The starting design was a 68-residue minibinder that laid its β-sheet against helix, strand and loop residues of a bacterial CoA-binding domain-containing protein.

Target: MVENMKAKFNAPDLKFFIQKFLPGGRELIAGVSAKKDLGHLIMFGIGGIYVEVLKDVVFKIAPVTEVEANEMLTNIKTAKLLDGVRGEKGIDKASVIEIIQRLSQLVCDLPMIQEMDLNPIMAFEDKAFVVDARIKI

Starting binder: SRLREIRPDEQYAIIVVGGRAMLIGPDPDDPDRLVVVEVPPDEVEAIVRRYGARLYIIDPDEPELFRR

Computed backbone of the complex, before any changes:
Amino acid sequence: MVENMKAKFNAPDLKFFIQKFLPGGRELIAGVSAKKDLGHLIMFGIGGIYVEVLKDVVFKIAPVTEVEANEMLTNIKTAKLLDGVRGEKGIDKASVIEIIQRLSQLVCDLPMIQEMDLNPIMAFEDKAFVVDARIKI
Amino acid sequence: SRLREIRPDEQYAIIVVGGRAMLIGPDPDDPDRLVVVEVPPDEVEAIVRRYGARLYIIDPDEPELFRR
């Protein structure tokens, strides 16, 4: 089925199709920006139109505790998208929280980092991983 | 494309994320500057072992490509 639908769609349609057929999976975004006199501001959101159009993002200043990272996941306006629907499990929030905390520890240890972007982070029922990253010092 | 030898008083860090490895350390041409250089993942273990680079792995589920 997926291969037949690929034959009918170009690249933008393929991305939408893949997301629809990966239940419990989400594209997320995290980032870091150094802020003079404040340290590092960590950002989190759900990828695609939620970040780009709706600007549905939350911020915390590093260092970020486990409780604060969990709050980042629950405080975006579209947080229900992370919890799954009808018979599906949501994403592996623990793995996403750990990525945020490792990012927080990284910039606390390496304060010369000016910006980082983790986009997308792919999160599924039992894992999360970063697909692409950019670092500016 | 080869890293210069690291002196004992220099500090390097490697960030492993998204299947890529990024080295942060002194610019060999200007030691007062830091640069970010992508390194092959199969060189990460050697850099850490030989030169004492700090290793940061961001992905909790990333394969342990560098510590087998």

All structures and effects on binding described here came from computation, and none was measured. Binder residues A13, I15, V17, M22, I24, L34 and V36 covered a hydrophobic surface formed by target L106, L110, M112, V130, A133, I135 and I137. Binder R20 formed a salt bridge with target D132, and Y56 hydrogen-bonded to target D109. The backbones of binder I57 and D59 bonded to target R102, while D59 also bonded to the backbone of target V130.

The first variant combined the binder mutations A13M, D59M and P60H, and predicted affinity fell sharply. Originally, A13 had touched target L110, and P60 had rested on target S95, E98 and I99. Methionine could not reproduce the side-chain hydrogen bonding of D59, but the variant could not be placed reliably, so the cause remained uncertain.

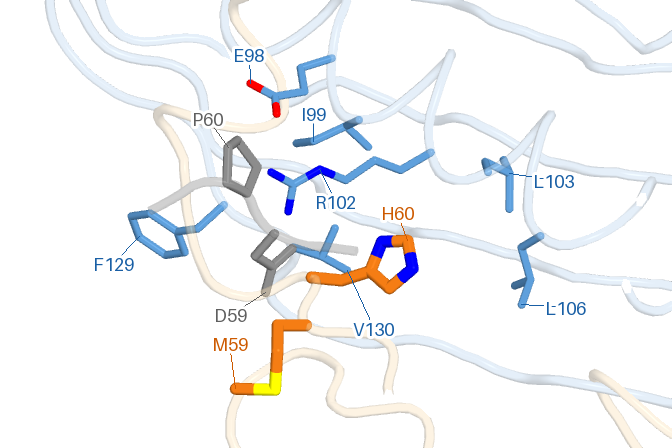
D59M and P60H on the earlier pose near target E98, R102 and V130, with old side chains gray, new ones orange and target residues blue. Throughout, dashed lines are the polar contacts of just the one model drawn; the text goes by what most predictions agree on, which may be fewer bonds.

G18A strengthened predicted binding. This loop glycine had only grazed target V130 and V131, whereas alanine packed against both and against D132, suggesting that its methyl group filled a small gap. The variant became the working design.

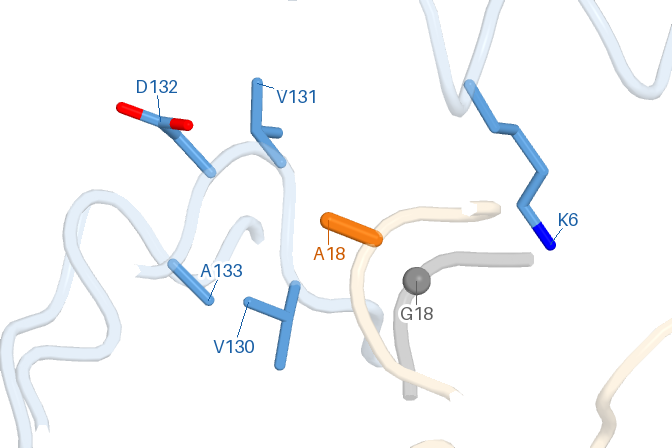
G18A beside target V130, V131 and D132.

With D59L, predicted binding was much weaker. The loop aspartate had lain against target F129 and V130 and made hydrogen bonds to R102 and V130. Leucine barely reached these residues and the binder shifted, consistent with the loss of a polar anchor.

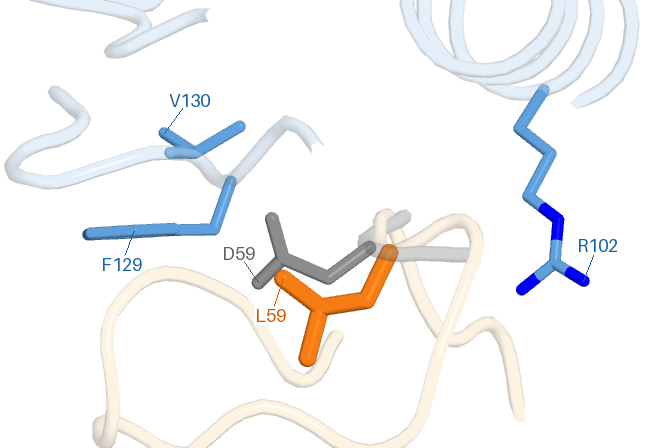
D59L with target R102, F129 and V130.

E5R, A18G and I58L together lowered predicted affinity. Binder R5 only brushed target D109, while L58 extended its loop's contact from target R102 to L103, L106 and L118. Glycine gave up the packing of A18, which may have contributed to the decline.

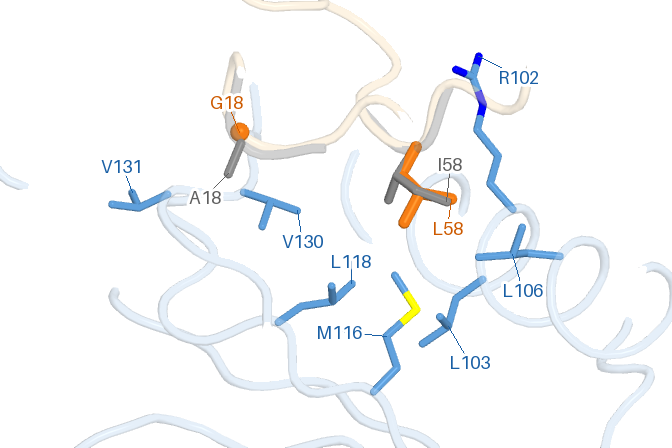
I58L and A18G among target R102, L103, L106, L118, V130 and V131.

Predicted affinity was essentially unchanged by I15V, A18G and L34H, which were not retained. In the sheet, V15 still met target L106 and I135, and H34 still met target M112. The A18 packing was lost again, perhaps offset by a hydrogen bond gained between binder R20 and the backbone of target A133.

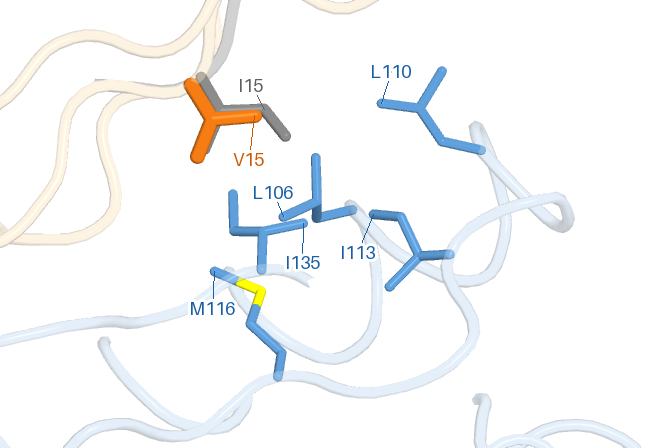
I15V facing target L106, L110 and I135.

A13F, R20A and L34M also left predicted binding about the same and were set aside. Binder F13 and M34 kept the contacts with target L110 and M112, respectively. R20 was only marginally in contact with target D132 and A133 in the working design, which probably explained why it could be shortened.

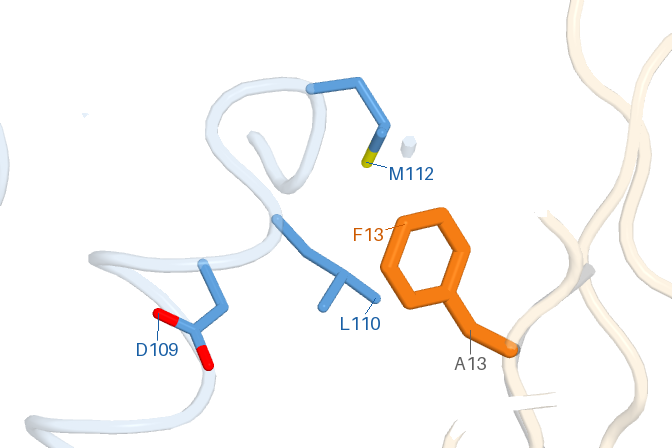
A13F near target D109, L110 and M112.

Predicted affinity held steady with D59E. Glutamate preserved the hydrogen bonds to target R102 and V130 and the packing against F129 and V130. The contrast with leucine suggested that the carboxylate mattered more than side-chain length. The working design kept aspartate.

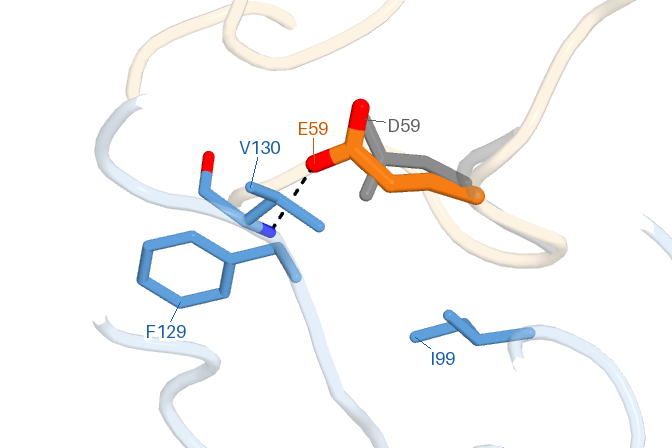
D59E alongside target I99, F129 and V130.

A18K caused a large fall in predicted affinity. Of alanine's partners, target V130, V131 and D132, lysine retained only V131, and it formed no salt bridge with D132. The site appeared to suit a methyl group far better than a long, charged chain.

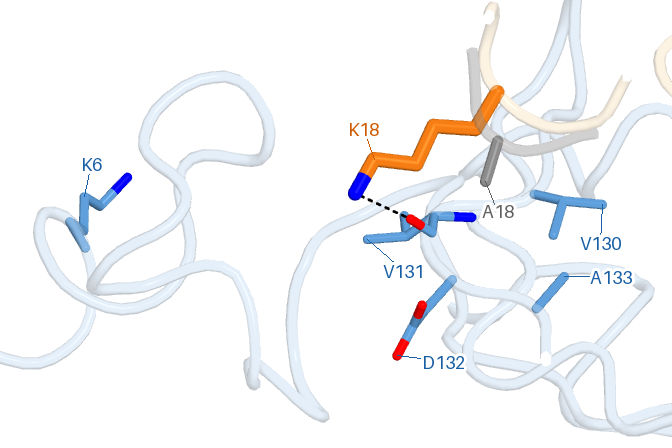
A18K next to target K6, V130, V131 and D132.

V36Y made little difference to predicted binding and was not adopted. Valine had met target I137 from the third strand, and tyrosine also reached I135. Binder I15 gained target L110, but M22 lost target I135 and Y56 lost target L110, so packing seemed merely redistributed.

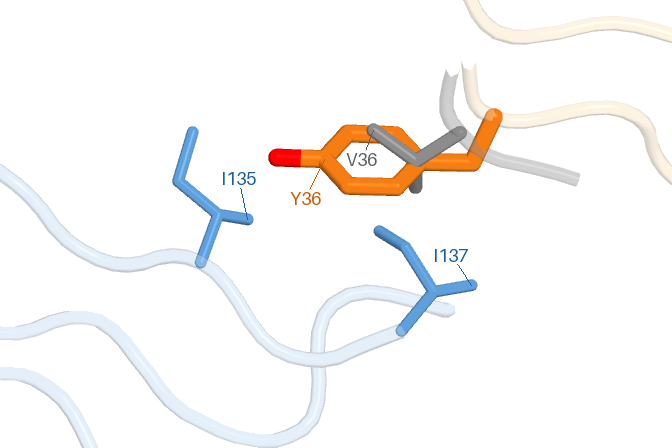
V36Y against target I135 and I137.

Predicted affinity rose with L3F, M22F and P63D, and all were carried forward. Binder position 3 stayed off the interface, and F22 covered target I135 as methionine had. In the second helix, D63 formed a salt bridge with target R102 where proline had made no lasting contact, while P60 exchanged target I99 for R102. The new charge pair was a plausible cause, although it was not tested alone.

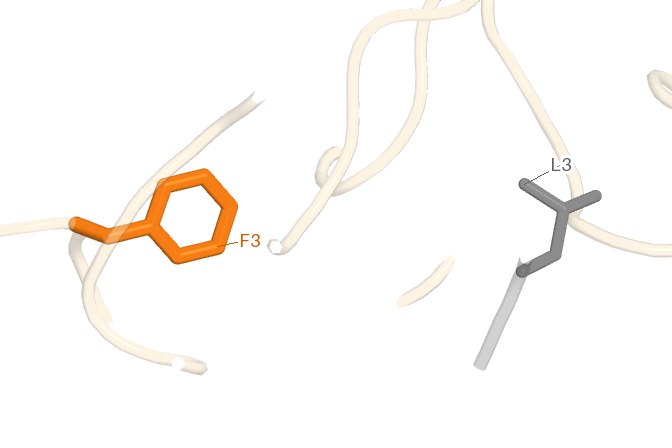
L3F with the old binder laid onto the new pose and no target residue close enough to draw.

Adding R2P, A13Q and V36I gave stronger predicted binding and a new working design. Binder position 2 made no persistent contact before or after, Q13 kept target L110, and I36 spread from target I137 to I135 as well. The binder shifted, and I58 left target R102. Fuller hydrophobic coverage may have helped, but the contributions could not be separated.

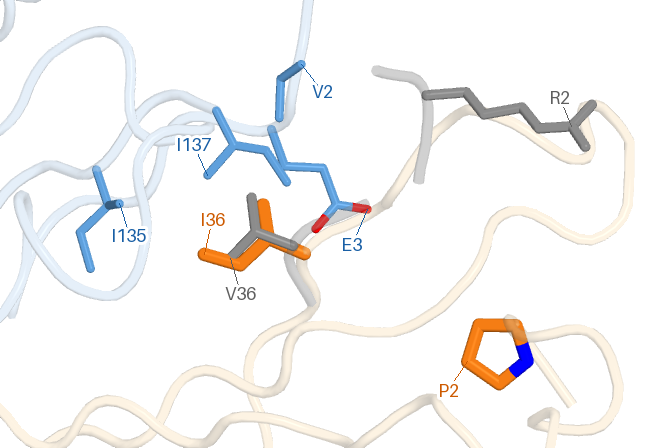
V36I and R2P near target V2, E3, I135 and I137, with the old binder laid onto the new pose.

A18V, L34N and L65V weakened predicted binding greatly. Binder V18 touched target V131 and D132 instead of V130 and D132, N34 stayed on target M112, and position 65 remained outside the interface. Although I58 gained target M116 and L118, branched valine may have fitted the small site poorly, or asparagine may have been too polar a partner for methionine.

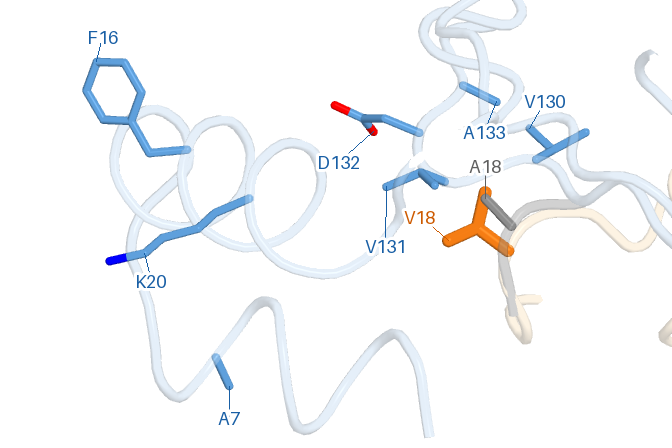
A18V beside target V130, V131, D132 and A133.

Predicted affinity dropped steeply with F22L, I36Y and I57T. Binder L22 kept target I135, and T57 added a hydrogen bond to target R102 alongside its backbone bond. However, the binder moved, and both position 36 and I15 lost target I135. Poorer packing there was a possible cause, though Y36 alone had been tolerated earlier.

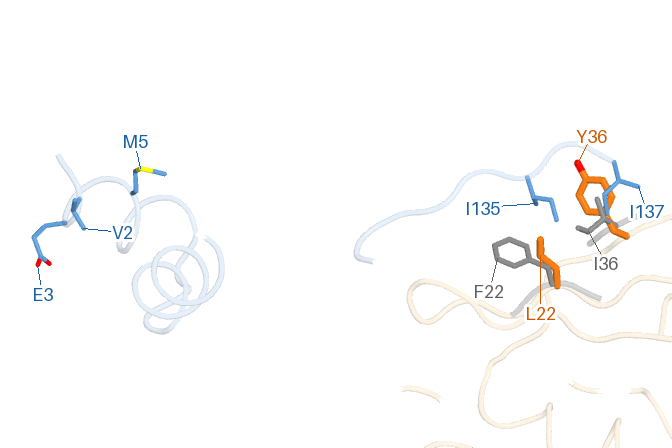
I36Y and F22L around target I135 and I137.

For R20I, V37F and P41G, predicted binding was far weaker. Binder position 20 remained marginal near target A133, position 37 had no stable contact, and G41 lost proline's faint touch on target N10. These local changes explained little, but the binder was repositioned and its R54 lost a salt bridge to target D109.

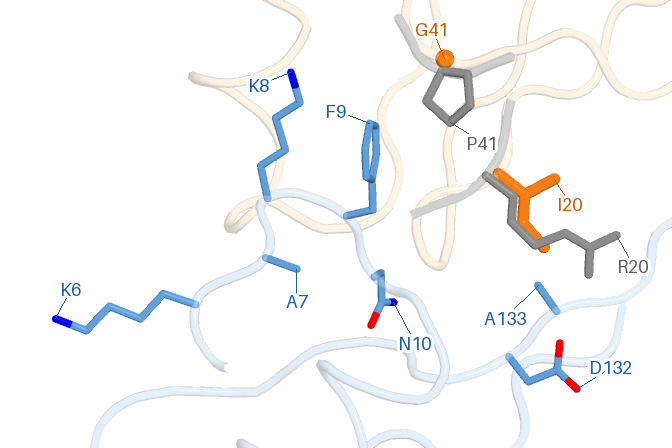
R20I and P41G near target F9, N10, D132 and A133.

E38D, Y56L and D59G reduced predicted affinity. Binder position 38 stayed clear of the target. L56 retained target L106 and L110 but lacked tyrosine's hydrogen bond to D109, and G59 lost the packing on target F129 and the bond to V130. The missing bonds probably outweighed what the shifted pose gained, namely P60 on target I99 and D61 on target F129.

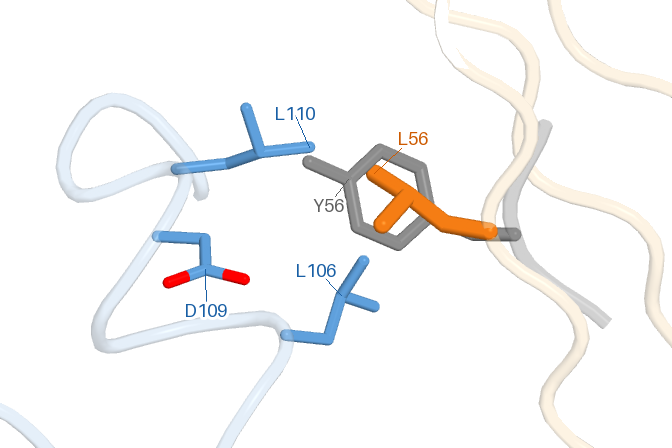
Y56L with target L106, D109 and L110.

Predicted binding was weaker with A18G, I58L and E62L. Binder G18 loosened the contact with target V130 and D132, L58 reached beyond target L106 to R102, L103 and L118, and L62 newly skimmed target K15 as the binder moved. As in the earlier variant containing both A18G and I58L, broader leucine contacts brought no net benefit.

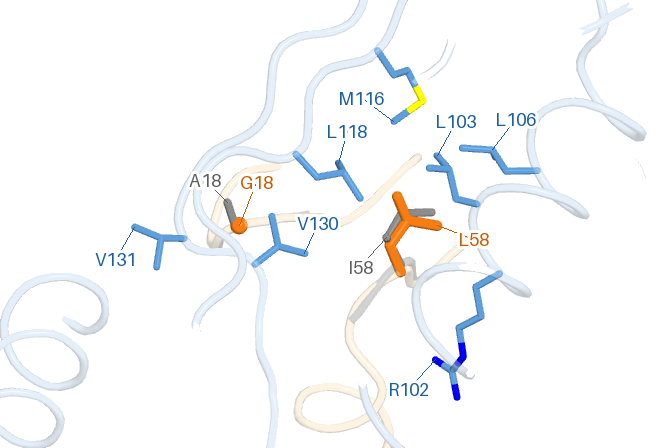
I58L and A18G near target R102, L106, L118, V130 and V131.

The best design overall carried R2P, L3F, A13Q, G18A, M22F, V36I and P63D. Its predicted binding was much stronger than that of the starting design, and its interface was modelled with confidence.

Final binder: SPFREIRPDEQYQIIVVAGRAFLIGPDPDDPDRLVIVEVPPDEVEAIVRRYGARLYIIDPDEDELFRR

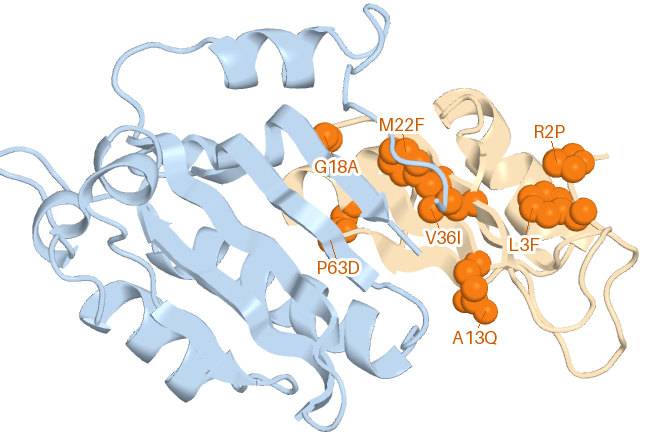
The final complex, with the target pale blue, the binder pale orange and side chains that differ from the start as orange spheres.

Overall, the predictions favored a hydrophobic sheet face, with binder I15, V17, F22, I24, L34 and I36 covering the target surface that included L106, M112, V130, I135 and I137. Around it, they favored alanine at binder position 18, the only gain isolated by a single mutation, and aspartate or glutamate at 59 for the backbone of target V130. The preferred design also paired binder Y56 and R54 with target D109, and D63 and the I57 backbone with target R102. Binder position 13 accepted varied side chains, and 34 accepted histidine or methionine. The predictions argued against lysine at 18 and leucine at 59 and, less certainly, against valine at 18, removing the Y56 hydrogen bond or loosening the packing around target I135.